Researcher: The target is a bacterial SCP2 sterol-binding domain-containing protein: MNSARLNTIDEVIASMPQRFQPEASRKLQADFQWQISGPGGRNFCLRVNDGSLQVVDGLVPEPSVTFSTDDVTYLRLVNGDIKGMTAILTRKLTMRGSIYLASKMDVIFK

The starting antibody Fv, numbered sequentially along each chain, is: VH: QVQLQESGPGLVKPSQTLSLTCSFSGFSLSTSGVSVGWIRQPSGKGLEWLAHIFWDDAKVYNPSLKSRLTISKDTSKNQVSLKITSVTAADTAVYFCAHYDFLDPEDVYWGQGTLVTVSS VL: DIQMTQSTSSLSASVGDRVTITCRASQSISKYLNWYQQKPGKAVKLLIYYANKLASGVPSRFSGSGSGTDYTLTISSLQQEDFATYFCQQILRFPFTFGQGTKLEIK

The two are predicted to dock like this:
């Protein structure tokens, strides 16, 4: 099923329950913090707990991994215009935390 | 059964380009999370990571060597290649390729290594 | 970049001894650390992943511990086949970096 293109961060956040893959998150407890700069940006955390997802507005105290990018790059990522590993390795997407947890994003959210 | 095997020229003259090939089986570079990297070890010295290539063709290089390194893959042949330009005696080492699965951290497999000597 | 240090370059021990090898990171690596065994002419073998998890097929005499910046590999009762060089590697992020190695020799 092809997803419609997403044009705002609010649309992306609203789409997260549909993109979430519960079976891929079994035995995983992690907070994926997003810090998105720019006019359309905002902070939010994807809290994953063994098959469940909670979207938390703002910053959480001790996230498992933090991703930082601008709003344009983030929308390109979620629309599939660029790959996550490419963005990390070219520093268009900054991450603090584990490359292993970062790699999990691609299977947990589709 | 995951296996990796390096092949290379054995002997290379200074200023030439060193070309290495990693041939592997037991996994596919089309699988999400899969990667192959290159690590080298000069005689009696520690291991130095060189480069990695991912299933989606993303590439990362050791910053101290980046201008001299090119990594590429041929998914249909189950091969990864590394080129090192303008070699000197400092590039003499055993070269290993290794598979890391970034979705399954227990899946780390190395080849036996291949010796490359840079000598006039 | 994260620097990894193994301060002991070689270690002599007898079969049956308990052996401990240490590895220190220049900053916290949150248990993202592997231990490897290297024997001449052989593929490098993963022993321990994520600081303390035993890799498949590795004898239970091998164990890992540590957190933050300080990590150890322990061999509880050294066997003849354990002669090798042992390396740690941080796997938190690129560039991947290794300790200098500790060569384990029988007395």
């Amino acid at each position: 099923m092809n997803s419609a293109r997403l044009n705002t961060i609010d649309e992306v956040i609203a789409s997260m329950p549909q993109r979430f893959q519960p079976e891929a998150s079994r035995k995983l407890q992690a907070d994926f913090q997003w810090q998105i700069s720019g006019p359309g940006g905002r902070n939010f955390c994807l809290r994953v707990n063994d098959g469940s997802l909670q979207v938390v507005d703002g910053l959480v105290p001790e996230p498992s991994v933090t991703f930082s990018t601008d709003d344009v790059t983030y929308l390109r990522l979620v629309n599939g215009d660029i790959k996550g590993m490419t963005a990390i390795l070219t520093r268009k997407l900054t991450m603090r935390g584990s490359i292993y947890l970062a790699s999990k994003m691609d299977v947990i959210f589709k | 059964q995951v296996q990796l095997q390096e092949s290379g020229p054995g002997l290379v003259k200074p200023s030439q380009t060193l070309s290495l090939t990693c041939s592997f089986s037991g996994f596919s570079l089309s699988t999400s999370g899969v990667s192959v990297g290159w690590i080298r070890q000069p005689s009696g010295k520690g291991l130095e990571w060189l480069a990695h290539i991912f299933w989606d063709d993303a590439k990362v290089y050791n910053p101290s060597l980046k201008s001299r390194l090119t990594i590429s893959k041929d998914t249909s042949k189950n091969q990864v290649s590394l080129k090192i330009t303008s070699v000197t005696a400092a590039d003499t080492a055993v070269y290993f390729c290794a598979h890391y699965d970034f979705l399954d951290p227990e899946d780390v497999y190395w080849g036996q290594g291949t010796l490359v000597t840079v000598s006039s | 970049d994260i620097q990894m240090t193994q301060s002991t370059s070689s270690l002599s021990a007898s079969v049956g001894d308990r052996v401990t090898i240490t590895c220190r990171a220049s900053q916290s690596i949150s248990k993202y650390l592997n231990w490897y065994q290297q024997k001449p002419g052989k593929a490098v073998k993963l022993l321990i992943y994520y600081a303390n998890k035993l890799a498949s097929g590795v004898p239970s005499r091998f164990s890992g511990s540590g957190s933050g910046t300080d990590y150890t590999l322990t061999i509880s009762s050294l066997q003849q086949e354990d002669f090798a060089t042992y390396f740690c590697q941080q796997i938190l992020r690129f560039p991947f970096t290794f300790g200098q190695g500790t060569k384990l020799e029988i007395k």

Modeller: All structures and binding outcomes here are computed, not measured, and may be mistaken.

Researcher: The first replacement is heavy Tyr100 to Arg, where the tyrosine only grazes the target's own Tyr100. Would predictions prefer this variant over the starting design?

Modeller: No, the start is predicted to bind better. Arginine packs against and hydrogen-bonds to target Tyr100, and backbone hydrogen bonds appear elsewhere. But light Tyr32 and Leu92 lose packing on target Tyr100 and Gly97 respectively, which may outweigh those gains.

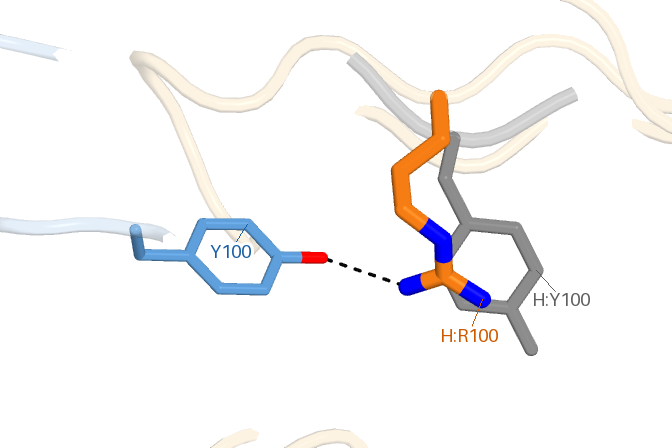
Heavy Tyr100 to Arg beside target Tyr100, with the old side chain gray, the new one orange and target residues blue. These views use one predicted model apiece and draw its polar contacts as dashes; the discussion ignores those that don't recur across predictions.

Researcher: Heavy Val60 to Trp changes a residue resting on target Leu89. Is this a stronger or weaker predicted binder?

Modeller: A far weaker one, with no reliable pose. Tryptophan is probably too bulky here.

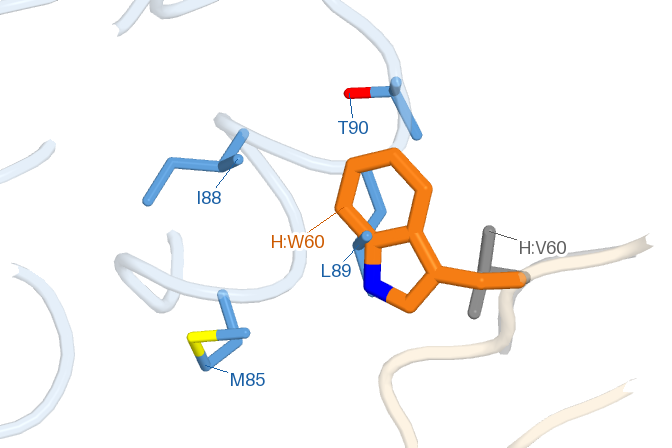
Heavy Val60 to Trp, overlaid on the earlier pose, with target Met85, Ile88, Leu89 and Thr90.

Researcher: Take heavy Asp56 to Glu with heavy Val60 to Thr. Aspartate touches target Lys83, and valine target Leu89. Is modelled binding stronger or weaker?

Modeller: Stronger, and this becomes the working design. Threonine keeps the Leu89 contact. Glutamate packs against target Lys83 and Met85 and hydrogen-bonds to the backbone of Met85 and Thr86. Its longer reach may outweigh repulsion from nearby target Asp106, though neither replacement is tested alone.

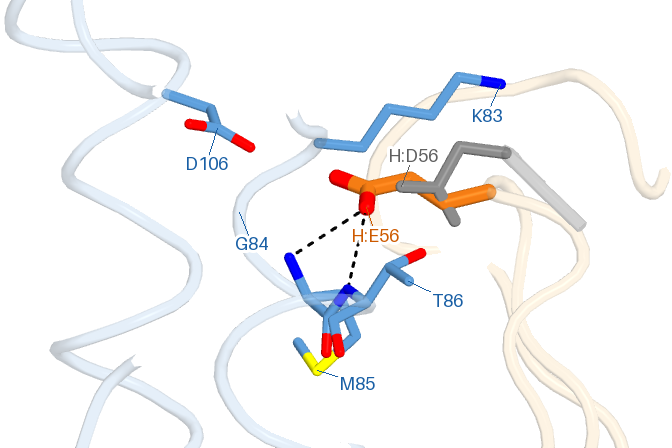
Heavy Asp56 to Glu, with target Lys83 through Thr86 and Asp106.

Researcher: Heavy Asp101 to Trp comes with light Leu92 to His. Aspartate skims target Tyr100; leucine lies against target Gly97 and Ser98 and bonds backbone to backbone with Ile99. Would this variant be preferred?

Modeller: No, the working design is expected to bind better. Tryptophan adds little and histidine keeps the packing, but the backbone hydrogen bond disappears, as does one from light Tyr32 to target Ser98. Those losses may explain the drop.

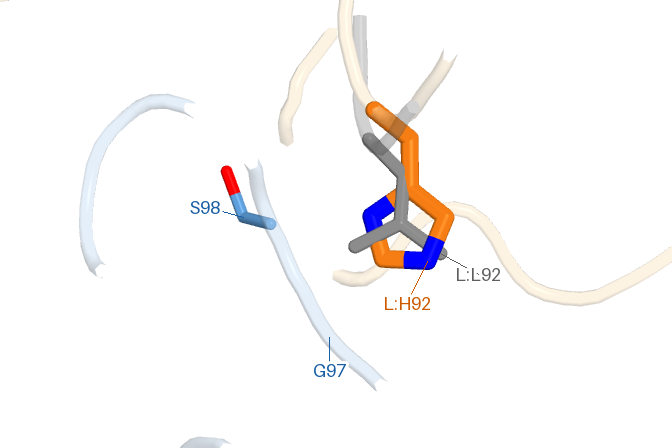
Light Leu92 to His, with target Gly97 and Ser98.

Researcher: Heavy Glu56 to Arg swaps the residue holding the target backbone at Met85 and Thr86. Does that predict a stronger binder or a weaker one?

Modeller: A weaker one. Arginine hardly reaches target Lys83 or Asp106, although heavy Trp55 gains contact with Asp106. Glutamate's hydrogen bonds seem worth more than a charge complementary to Asp106.

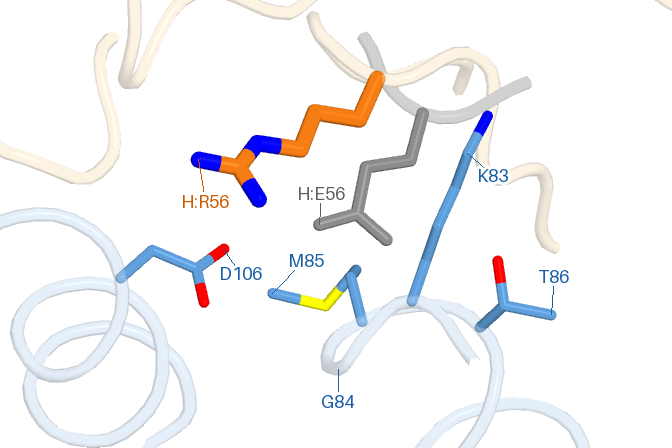
Heavy Glu56 to Arg, with target Lys83 through Thr86 and Asp106.

Researcher: And heavy Thr60 to Lys, where threonine meets target Leu89: stronger or weaker?

Modeller: Weaker in the prediction. Lysine still meets Leu89, and light Phe96 gains target Ile99, so the contacts don't explain it. A long, charged side chain may sit poorly against leucine.

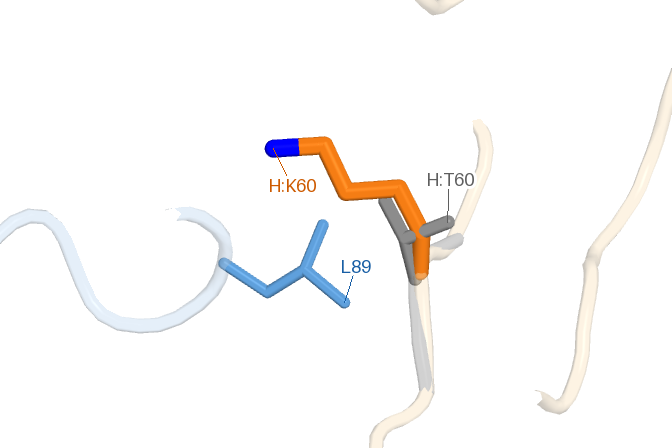
Heavy Thr60 to Lys, with target Leu89.

Researcher: Heavy Phe102 to Tyr alters a ring lying against target Ile99 and Tyr100. Would it be favored over the working design?

Modeller: No, predicted binding falls, although both contacts persist and light Phe96 gains target Ile99. The added hydroxyl may be costly in these nonpolar surroundings.

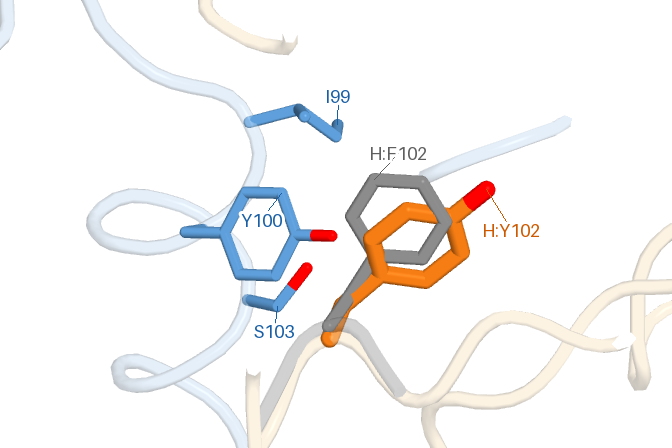
Heavy Phe102 to Tyr, with target Ile99, Tyr100 and Ser103.

Researcher: Now heavy Glu56 to Asp with light Phe94 to Val. Glutamate holds the target backbone around Met85, while phenylalanine just brushes target Ile99. A stronger binder or a weaker one?

Modeller: Far weaker, as modelled, with no dependable pose. Aspartate may fall short of that backbone, but the two effects cannot be separated.

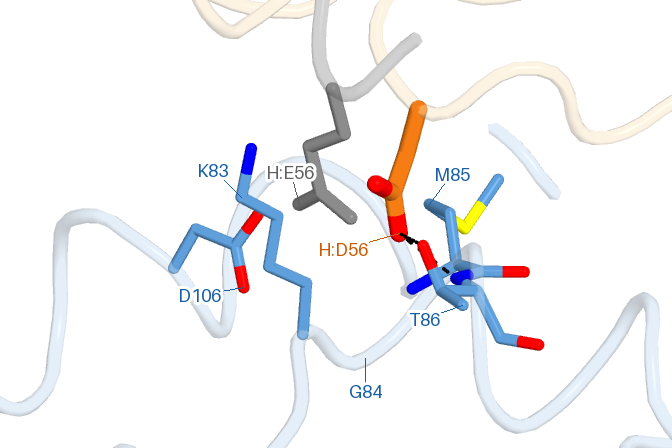
Heavy Glu56 to Asp, with target Lys83 through Thr86 and Asp106.

Researcher: Heavy Tyr100 to Asn is paired with light Ile91 to Leu. The tyrosine grazes target Tyr100, and the isoleucine packs against it. Which word fits predicted binding, stronger or weaker?

Modeller: Weaker. Both positions keep similar contacts, but light Tyr32 and Leu92 lose their hydrogen bonds to target Ser98 and Ile99. Either replacement might shift the light-chain loops.

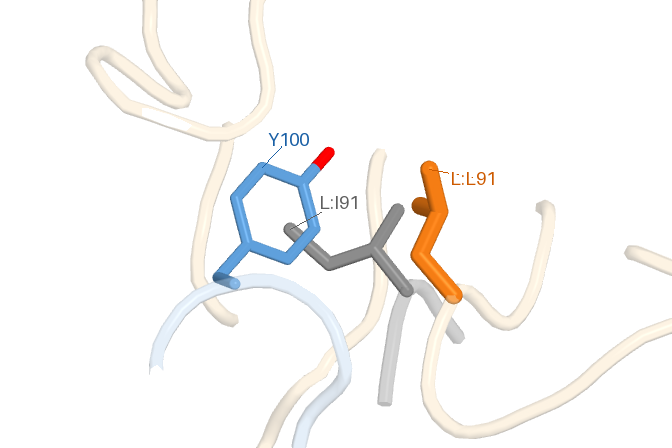
Light Ile91 to Leu, with target Tyr100.

Researcher: Would light Phe94 to Tyr, at that faint contact with target Ile99, be preferred?

Modeller: No, the working design is predicted to bind far better. Tyrosine finds no lasting target contact, and light Tyr32 loses its bond to target Ser98, although light Phe96 gains Ile99. The hydroxyl may disturb neighboring residues.

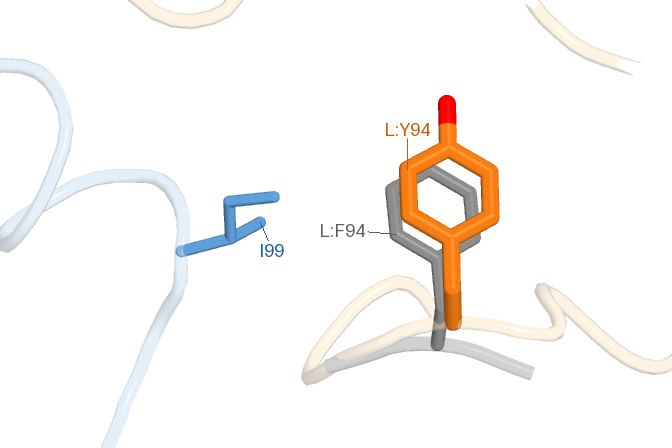
Light Phe94 to Tyr, with target Ile99.

Researcher: Consider heavy Phe102 to Val with light Arg93 to Leu. Phenylalanine covers target Ile99 and Tyr100; arginine scarcely meets Ile99. Is the expected binder stronger or weaker?

Modeller: Much weaker, and its pose is uncertain. Valine may be too short to fill the space, though losing arginine could also matter.

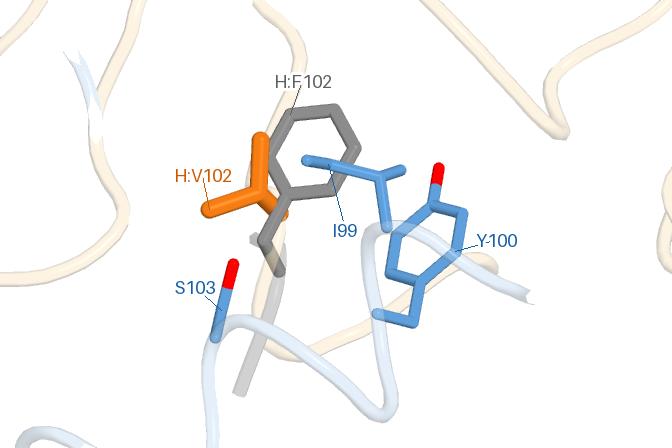
Heavy Phe102 to Val, with target Ile99, Tyr100 and Ser103.

Researcher: Heavy Phe54 to Leu exchanges a ring that sits on target Met85 and Leu89. Stronger or weaker?

Modeller: Stronger by prediction, so it joins the working design. Leucine keeps both contacts, while heavy Trp55 now packs against target Ser103 and Asp106 and hydrogen-bonds to the latter. The smaller side chain probably lets its neighbor settle in.

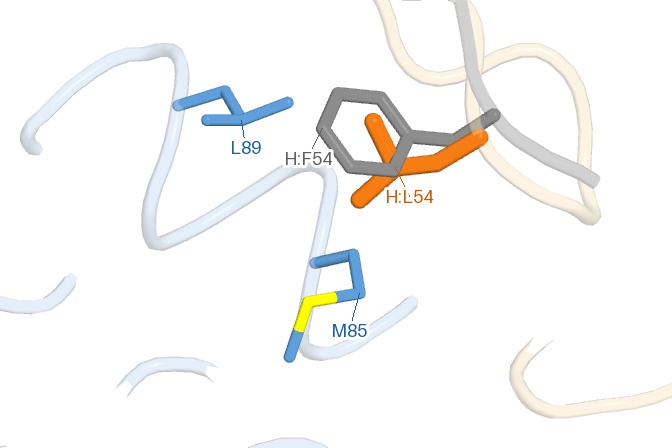
Heavy Phe54 to Leu, with target Met85 and Leu89.

Researcher: Heavy Leu103 to Ile comes with light Arg93 to Lys. Leucine contacts target Ser103, Lys104 and Val107; arginine skims target Met95, Gly97 and Ile99. Would this pair be preferred?

Modeller: No, computed binding is weaker. Isoleucine trades packing on Lys104 for a backbone hydrogen bond, the new lysine makes no consistent contact, and heavy Leu54 loses target Leu89. Poorer packing is a plausible cause.

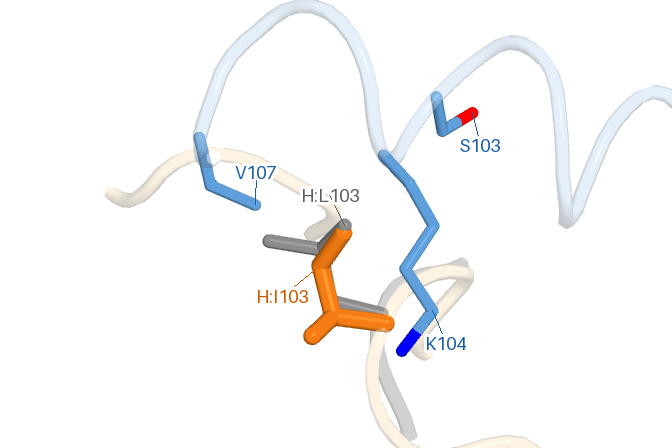
Heavy Leu103 to Ile, with target Ser103, Lys104 and Val107.

Researcher: Heavy Phe102 to Leu replaces the ring against target Ile99 and Tyr100. Which describes it, a stronger binder or a weaker one?

Modeller: A stronger predicted binder, and it is carried forward. Leucine keeps Tyr100, while light Phe94 takes over packing on Ile99. Leucine may leave more room than a ring while reaching farther than valine.

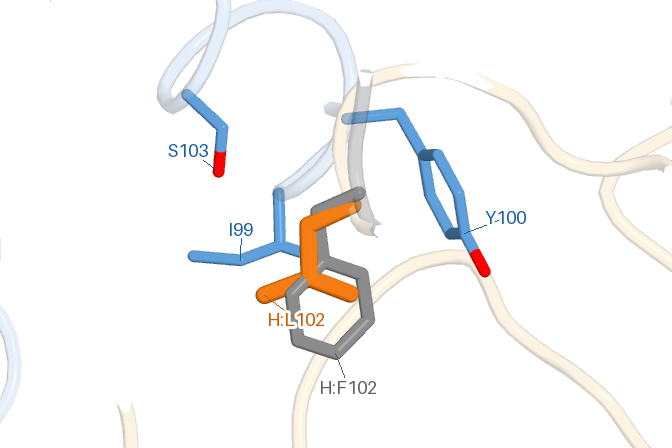
Heavy Phe102 to Leu, with target Ile99, Tyr100 and Ser103.

Researcher: For light Phe96 to Ile, where the ring now rests on target Ile99, is modelled binding stronger or weaker?

Modeller: Weaker. The isoleucine holds no stable target contact, probably because it lacks the ring's reach.

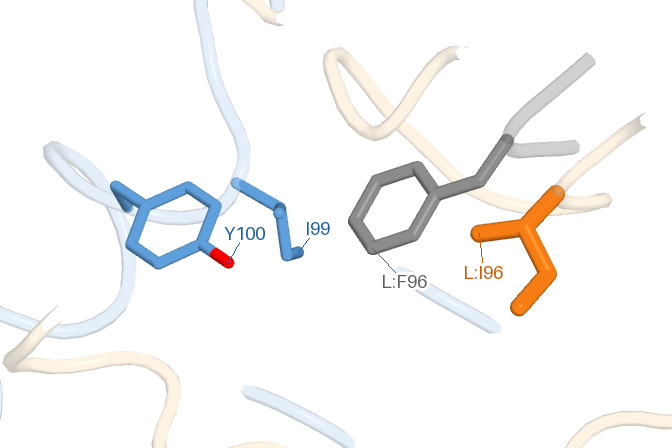
Light Phe96 to Ile, with target Ile99 and Tyr100.

Researcher: Take heavy Leu54 to Tyr with light Leu92 to Thr. The first leucine touches target Met85 and Leu89; the second touches target Gly97 and Ser98 and bonds to Ile99. Would predictions favor this variant?

Modeller: No, they strongly favor the working design. Both positions lose their packing, though threonine keeps the backbone bond. Heavy Ser32 and Trp55 also lose hydrogen bonds to target Asp106, and Trp55 leaves target Ser103. Both chains seem to loosen their hold.

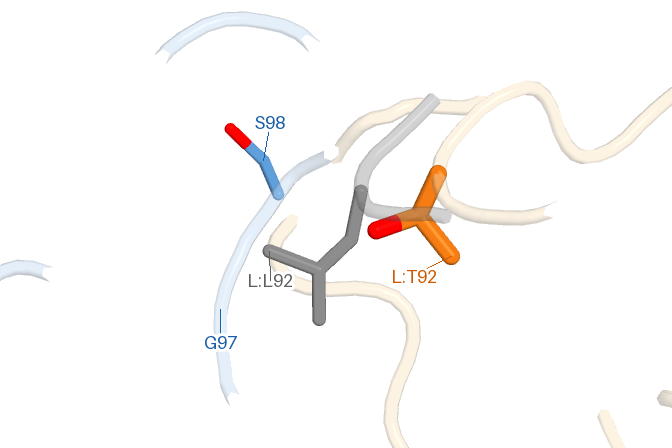
Light Leu92 to Thr, with target Gly97 and Ser98.

Researcher: Heavy Pro105 to Leu changes a residue against target Tyr100. A stronger binder or a weaker one?

Modeller: Neither; predicted binding is about equal, so proline stays. Leucine makes the same contact, suggesting either nonpolar shape serves.

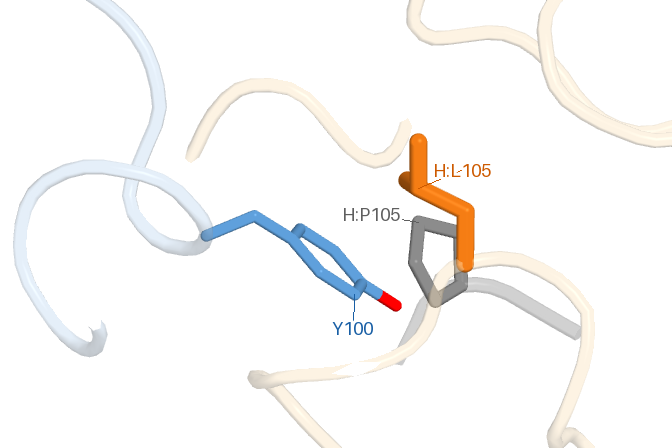
Heavy Pro105 to Leu, with target Tyr100.

Researcher: Which design comes out best overall?

Modeller: The one carrying heavy Phe54 to Leu, Asp56 to Glu, Val60 to Thr and Phe102 to Leu, with the light chain unchanged. It is predicted to bind far better than the start, with a confidently modelled interface: VH: QVQLQESGPGLVKPSQTLSLTCSFSGFSLSTSGVSVGWIRQPSGKGLEWLAHILWEDAKTYNPSLKSRLTISKDTSKNQVSLKITSVTAADTAVYFCAHYDLLDPEDVYWGQGTLVTVSS VL: DIQMTQSTSSLSASVGDRVTITCRASQSISKYLNWYQQKPGKAVKLLIYYANKLASGVPSRFSGSGSGTDYTLTISSLQQEDFATYFCQQILRFPFTFGQGTKLEIK

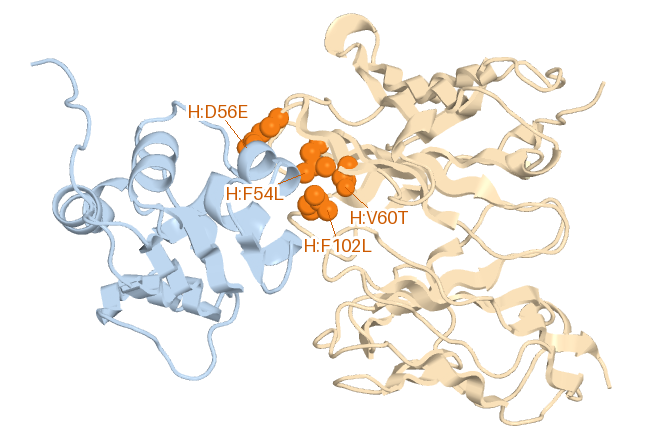
The final complex, with the target pale blue, the binder pale orange and side chains that differ from the start as orange spheres.

Researcher: What does this target want from a binder?

Modeller: Around target Met85 and Leu89, the predictions favor leucine at heavy 54, a small uncharged residue at heavy 60, and glutamate at heavy 56 to reach the backbone, finally at target Gly84 and Met85. Heavy Ser32 and Trp55 hydrogen-bond to target Asp106, and heavy Leu103 packs nearby.

Around target Ile99 and Tyr100, they favor nonpolar packing from heavy Leu102 and Pro105 and light Ile91, Phe94 and Phe96, with the hydrogen bonds of light Tyr32 and the light Leu92 backbone intact.

They disfavor tryptophan or lysine at heavy 60, arginine at heavy 56 or 100, tyrosine at heavy 102 or light 94, and shortening light Phe96 to isoleucine.